# Designing a minibinder against a VRR-NUC domain-containing protein

The target is a VRR-NUC domain-containing protein from Eubacteriales.

Target sequence: MLTIKESQEQAWLFQWAGYYEQRFPELRLLFHVPNGGRREKREAASLKRQGVKAGVPDLVLPSPHGGYCGLYIELKAGKNKTSKEQDEWIELLKEQGYFVTVCYGWREAADTIENYLMQPRTTILKNIS

Starting binder sequence: MRERKKAYVVYYTSDGGKRVIETAYRFEDGTAEVVIEEKDKPVKRLKFKSLEEAFEYLKKVARKYDVPILKVDQ

Here is the predicted structure of the unmutated complex.
């Protein structure tokens, strides 16, 4: 029961994103980083060699808004605390100009994404001399 | 003066190796400020009489550190 609760929250969030895509087209860019789950040792080692990293936030929206380069969300079911690896990733990503937050449940994540998308787009000014 | 809109952001690494965020805000009265956030330091605020002057300041920062300016579309 508890082992599938985060996957249910992810599924509900993406169902919400599918319904809201017509209002916010940028939601087609929302994706899940599947960096969790239990695997055999051999498969886990192979995935590490392929660049899977512990602690990366599970949700990415690479659409720049509000002066940010994009949005990362760590989605939690219940009140689980972030790990040390997750906290390190959050800080590093914030330093790179991403909006990064922890959300508890799909509704909080959906509200966060909507508020983020309601901000004006960020654009890059190049060739400034 | 109480409400502000984010207009520009610059991200860079300072000479001391710390990440810095400088954000230009416009106020309703036409004045502006740049908020400087550096890790482990108190936030600094620079006041400008217009967003254009704040932007000219940020251009100097962006040139010094060879980084782009991010614009928040209005």
């Amino acid at each position: 029961m508890l082992t599938i609760k985060e996957s249910q929250e992810q599924a509900w969030l993406f169902q919400w994103a599918g319904y809201y895509e017509q209002r916010f087209p940028e939601l087609r860019l929302l994706f899940h980083v599947p960096n969790g789950g239990r695997r055999e040792k051999r498969e886990a080692a192979s995935l590490k060699r392929q660049g899977v990293k512990a602690g990366v936030p599970d949700l990415v929206l690479p659409s720049p808004h509000g002066g940010y380069c994009g949005l990362y969300i760590e989605l939690k079911a219940g009140k689980n605390k972030t790990s040390k690896e997750q906290d390190e990733w959050i800080e590093l990503l914030k330093e790179q100009g991403y909006f990064v937050t922890v959300c508890y449940g799909w509704r909080e994540a959906a509200d966060t994404i909507e508020n983020y998308l309601m901000q004006p787009r960020t654009t890059i000014l190049k060739n400034i001399s | 003066m109480r409400e502000r809109k984010k207009a520009y952001v610059v991200y860079y690494t300072s000479d001391g190796g710390k990440r810095v965020i400088e954000t230009a805000y416009r106020f309703e009265d036409g004045t502006a400020e740049v908020v400087i956030e550096e890790k482990d330091k108190p936030v600094k605020r620079l006041k400008f009489k217009s967003l254009e002057e704040a932007f000219e300041y940020l251009k100097k920062v962006a040139r010094k550190y060879d980084v782009p300016i991010l614009k928040v579309d209005q």

All structures here are computed models, and all binding outcomes are predictions drawn from them rather than measurements.

## Design 1

Q: In the starting binder, the first reference, R19 hydrogen-bonds to the backbone of target E95, L70 rests on target T122 and I124, and K71 pairs backbones with target T123 while touching L125. What does R19W/L70A/K71F do?

A: Predicted affinity decreases, and the reference stays. The model finds no reliable binding arrangement, and no single mutation can be blamed.

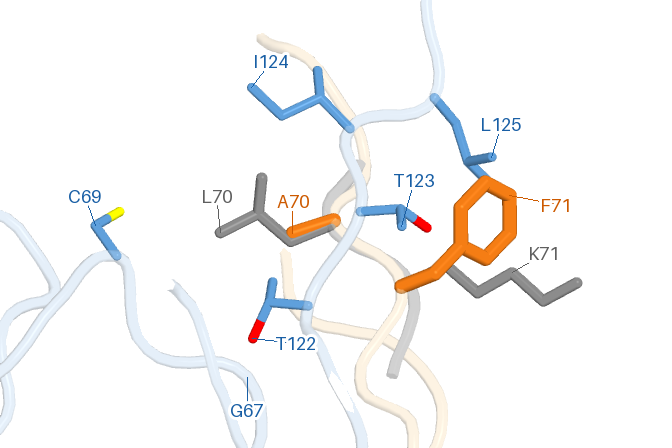
K71F and L70A overlaid on the reference pose near target T122 to L125, with old side chains gray, new ones orange and target residues blue. Here and below, any dashes link polar atoms that lie close in one sampled model; some don't hold up in repeat predictions, and the text doesn't count them.

## Design 2

Q: Binder R19 bonds to target E95, which binder loop residue K39 only grazes, and binder K71 meets target T123 and L125. How does R19E/K39I/K71R fare?

A: It lowers predicted affinity and is dropped. Its placement is uncertain. A glutamate near target E95 could be repelled, but that mutation is not tested alone.

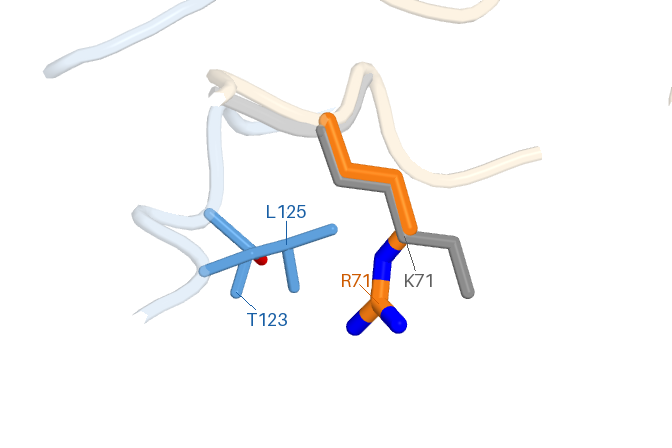
K71R beside target T123 and L125.

## Design 3

Q: Binder Y11 hydrogen-bonds to the backbone of target G67 and touches G97. Helix residue F55 covers target L125, and binder V72 sits against target G66 and P120. What follows from Y11F/F55R/V72L?

A: Predicted affinity decreases, so the reference holds. No dependable complex emerges. Losing the tyrosine hydroxyl, putting charge against leucine or enlarging the valine could each contribute.

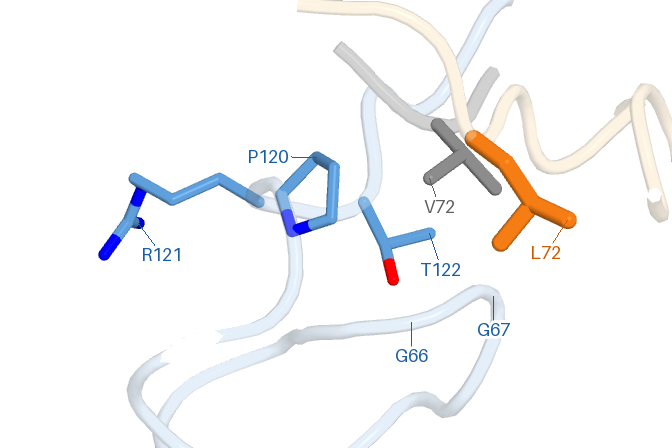
V72L near target G66, G67 and P120.

## Design 4

Q: Binder K71, in strand 5, lies along target T123 and L125, while the binder's terminal Q74 brushes target P120. What about K71R/Q74N?

A: Predicted affinity increases, and this becomes the reference. R71 keeps the backbone pairing and lies against both target T123 and L125, while binder D73 gains a hydrogen bond to T123. N74 remains marginal, so arginine seems the likelier contributor, though neither mutation is isolated.

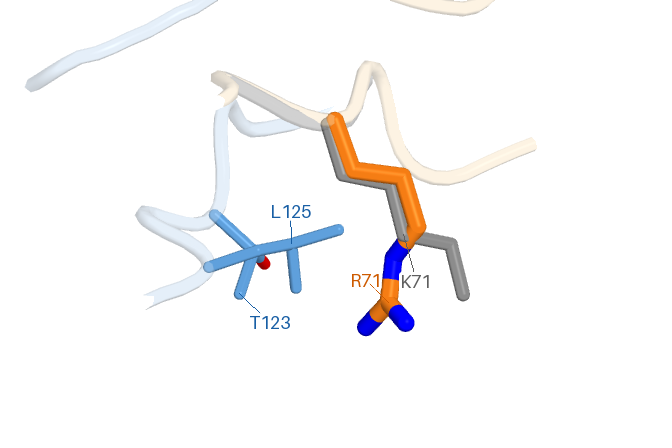
K71R with target T123 and L125.

## Design 5

Q: Binder K6, in strand 1, and R19, in strand 2, hydrogen-bond to the target backbone at G66 and E95, respectively. How does K6G/R19M compare?

A: Predicted affinity decreases sharply, and both mutations are discarded. The binder cannot be placed reliably. Neither new residue has a side-chain hydrogen-bond donor, and glycine may also loosen its strand.

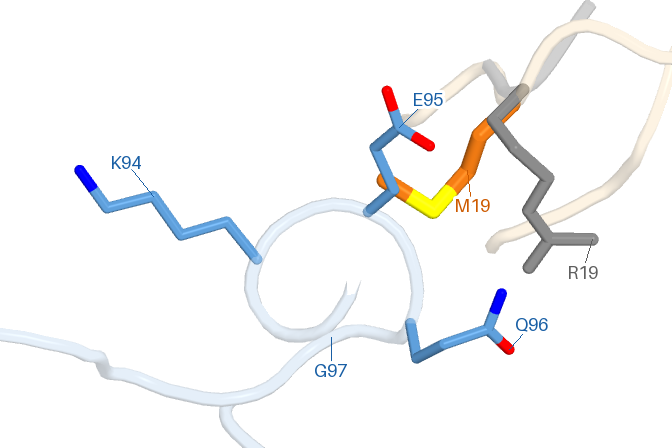
R19M overlaid on the reference pose near target K94 to G97.

## Design 6

Q: Binder R19 both leans on target E95 and bonds to its backbone. What does R19L do alone?

A: It causes a large decrease in predicted affinity, so R19 stays. No convincing bound arrangement remains. Leucine offers a nonpolar surface but lacks arginine's reach, charge and hydrogen bonding, which suggests that this polar patch needs more than packing.

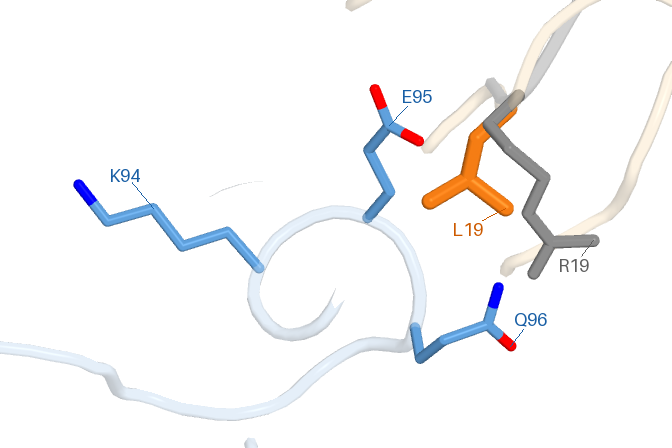
R19L overlaid on the reference pose near target K94, E95 and Q96.

## Design 7

Q: Binder K6 bonds to the backbone of target G66, and binder I69 pairs backbones with target L125 and nestles against it. What is the effect of K6R/I69L?

A: Predicted affinity decreases, leaving the reference in place. The docking is uncertain. Both mutations preserve chemical class, so side-chain shape may matter at one or both sites.

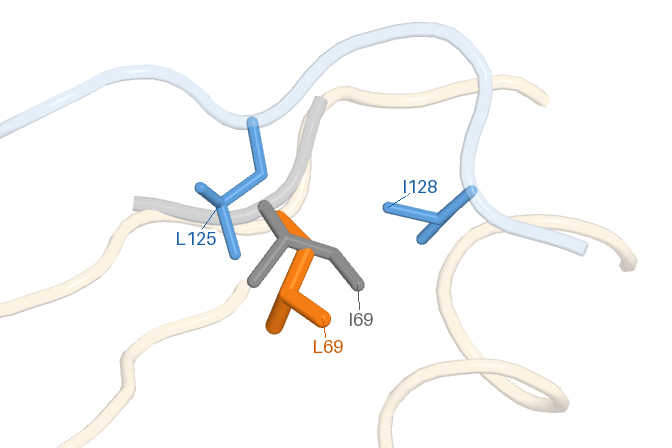
I69L near target L125 and I128.

## Design 8

Q: Binder R19 engages target E95, and binder R71 spans target T123 and L125. What happens with R19Q/R71A?

A: Predicted affinity decreases, and both arginines are retained. Q19 still touches target E95 but loses the hydrogen bond. A71 keeps the backbone pairing and the L125 contact but no longer packs against target T123, and binder D73 loses its bond to T123. Losses at either site could explain the result.

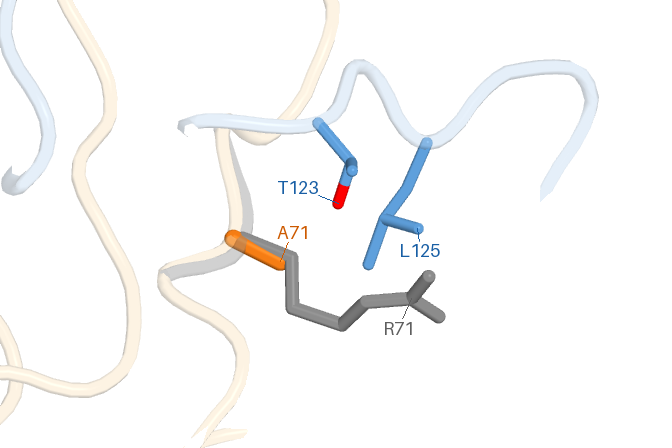
R71A beside target T123 and L125.

## Design 9

Q: Binder L70 contacts target T122 and I124, while its neighbor R71 contacts target T123 and L125. How does L70F/R71F fare?

A: A steep decrease in predicted affinity rules it out. The model settles on no trustworthy complex. Bulky rings may obstruct the pairing of binder and target strands, though their separate effects are unknown.

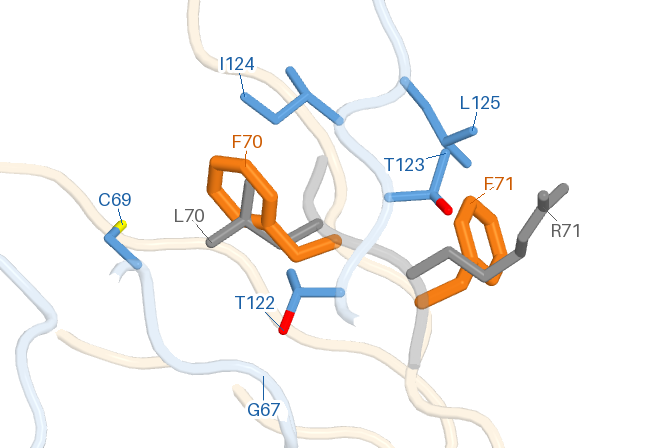
L70F/R71F overlaid on the reference pose along target T122 to L125.

## Design 10

Q: In the current reference, binder Y11 simply rests against target G97. What does Y11R change?

A: Predicted affinity increases, and R11 is carried forward. It keeps the G97 contact and hydrogen-bonds to the backbone of target G67, although binder L70 loses contact with target T122. Tyrosine makes such a bond in the starting model, but flexible arginine may reach this loop more readily.

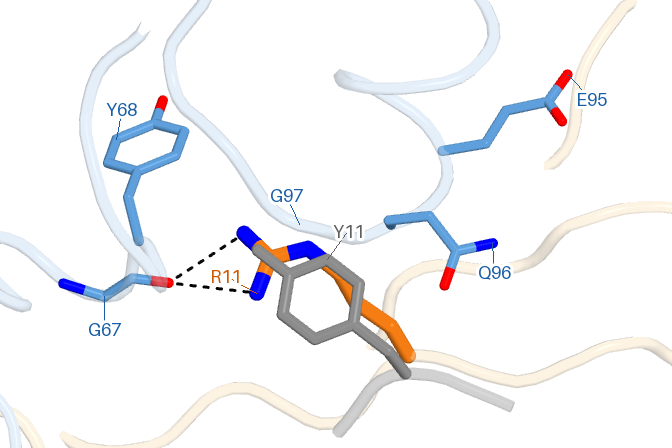
Y11R near target G67, Y68 and G97.

## Design 11

Q: Binder E3 and I21 have no consistent target contact, and binder L70 touches target I124. What comes of E3K/I21E/L70A?

A: The combination increases predicted affinity and becomes the reference. A70 now sits against target G67, while K3 and E21 still make no lasting contact. A small side chain may fit better beside that loop, but the charge changes could also act indirectly.

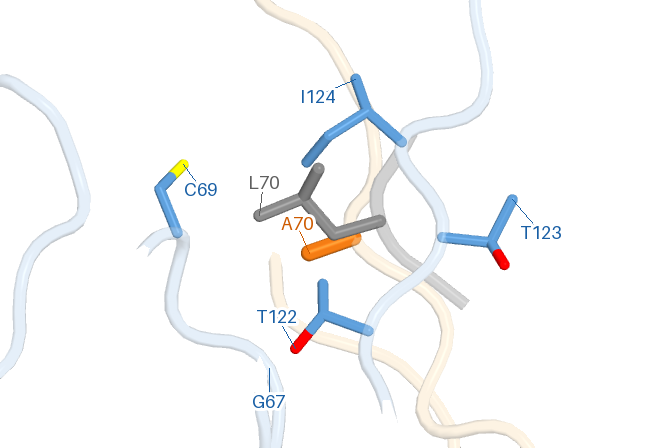
L70A near target G67, T122 and I124.

## Design 12

Q: Binder loop residue P68 lies on target I124, and binder V72 meets target G66 and P120. How does P68F/V72L compare?

A: Predicted affinity decreases greatly, and neither mutation is kept. F68 adds contact with target C69, and L72 with target G67. However, binder K6 loses its bond to target G66, binder R11 leaves target G97, and binder I69 leaves target I128. The added bulk probably shifts the binder away from established contacts.

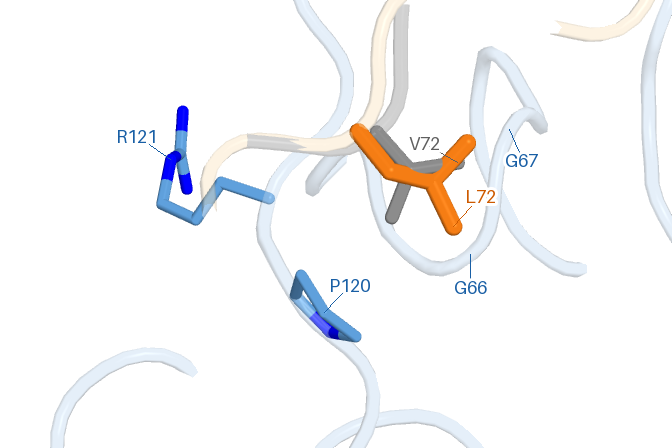
V72L among target G66, G67, P120 and R121.

## Design 13

Q: Binder R71 pairs backbones with target T123 and lies across T123 and L125. What does R71L do alone?

A: Predicted affinity falls steeply, so R71 remains. The binder has no well-defined position. A nonpolar side chain appears insufficient here, and since the earlier A71 design still docks, leucine's branched shape may be a problem beyond the lost charge.

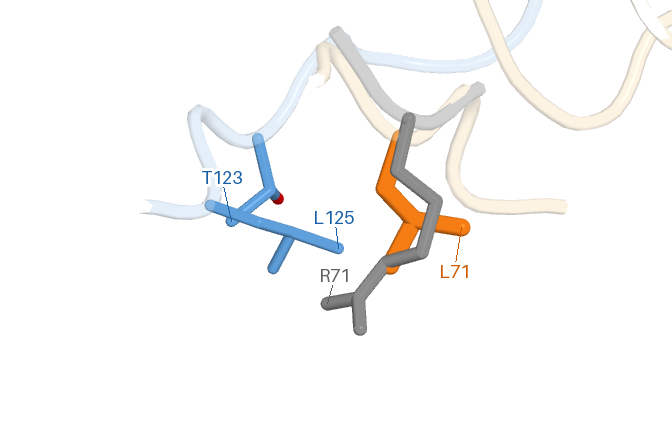
R71L beside target T123 and L125.

## Design 14

Q: Binder A7, in strand 1, and E37, in strand 3, make no persistent target contact. What follows from A7W/E37S?

A: Predicted affinity increases, making this the reference. Neither new residue steadily touches the target, but binder D40 gains a salt bridge with target K94. Altered internal packing or charge may reposition the D40 loop, though the contacts do not reveal which mutation matters.

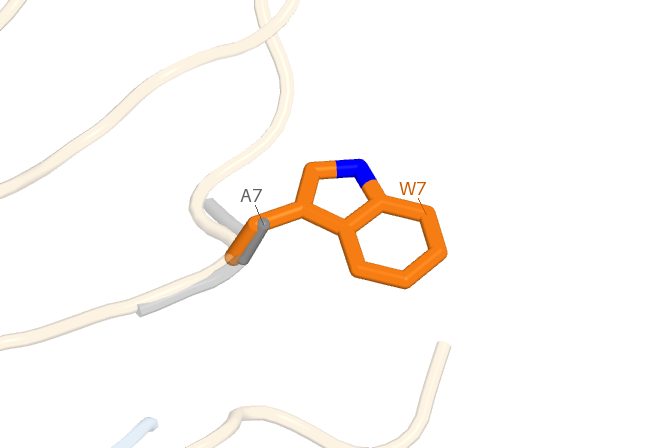
A7W, with no target residue near enough to be drawn.

## Design 15

Q: Binder R71 covers target T123 and L125, and binder V72 contacts target G66 and P120. What about R71D/V72S?

A: There is a large decrease in predicted affinity, and the reference stands. No reliable complex is found. Both new side chains are short and polar, so they probably sacrifice packing and favor the strand less.

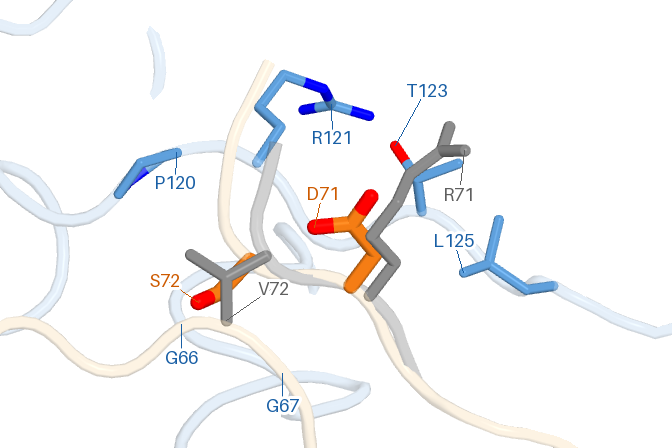
R71D/V72S near target G66, P120, T123 and L125.

## Design 16

Q: Binder helix residue R63 skims target S129. Binder D73 touches target R121, pairs with its backbone and hydrogen-bonds to target T123. What is the effect of R63I/D73P?

A: Predicted affinity decreases sharply, and the pair is set aside. The binding geometry is unresolved. Proline lacks both a backbone NH and aspartate's carboxylate, making it the likelier cause, although R63I may contribute.

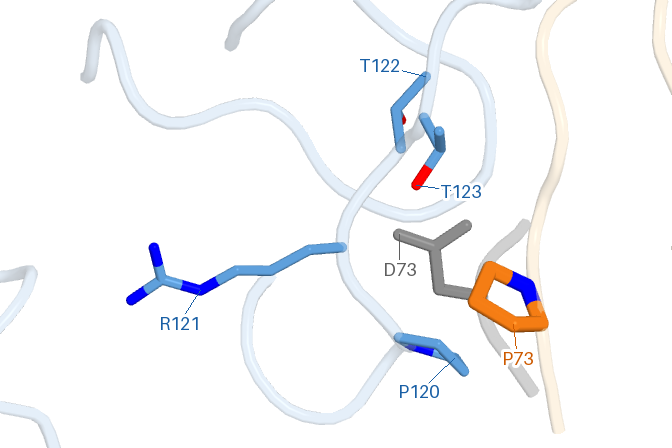
D73P beside target P120 to T123.

## Design 17

Q: Binder V72 fits against target G66 and P120, while binder N74 hardly reaches P120. How does V72L/N74M fare?

A: Predicted affinity decreases markedly, and the reference is unchanged. L72 keeps valine's partners and M74 settles on target P120, but binder A70 loses target G67 and binder D73 stops packing against target R121. Every design with V72L fares worse, hinting at limited room, though it is never tested alone.

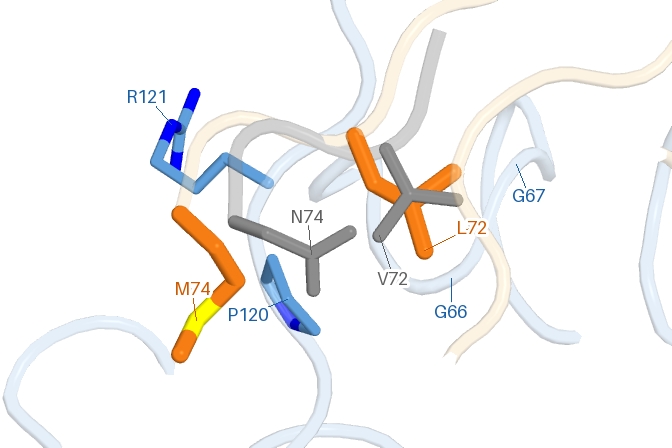
V72L/N74M near target G66, G67, P120 and R121.

## What the target wants

Design 14 is the best overall, with predicted affinity far above the start and a confidently modeled interface. It carries E3K/A7W/Y11R/I21E/E37S/L70A/K71R/Q74N.

Final sequence: MRKRKKWYVVRYTSDGGKRVEETAYRFEDGTAEVVISEKDKPVKRLKFKSLEEAFEYLKKVARKYDVPIARVDN

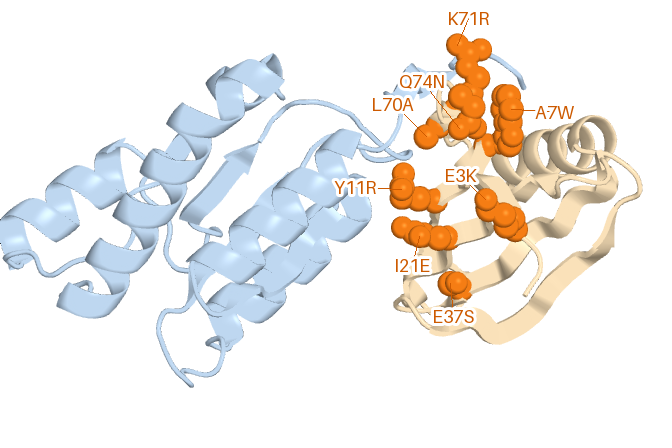
The final complex, with the target pale blue, the binder pale orange and side chains that differ from the start as orange spheres.

The predictions favor a binder that extends the target's strand, with binder I69, R71 and D73 pairing backbones with target L125, T123 and R121, respectively. Arginine does best among the residues tried at 71, flanked by compact alanine at 70 and valine at 72. Binder Y8, F55 and I69 supply nonpolar surfaces around target L125.

They also favor long, positive hydrogen-bond donors at binder positions 6, 11 and 19. K6 and R11 reach the target backbone at G66 and G67. In the final model, binder R19 lies against target E95 and forms a salt bridge with target E91, while acidic binder D40 pairs with target K94.

The predictions most clearly disfavor leucine in place of binder R19 or R71. Combined mutations also argue, less directly, against extra bulk at 68, 70 and 72, short polar residues at 71 and 72, and proline at 73.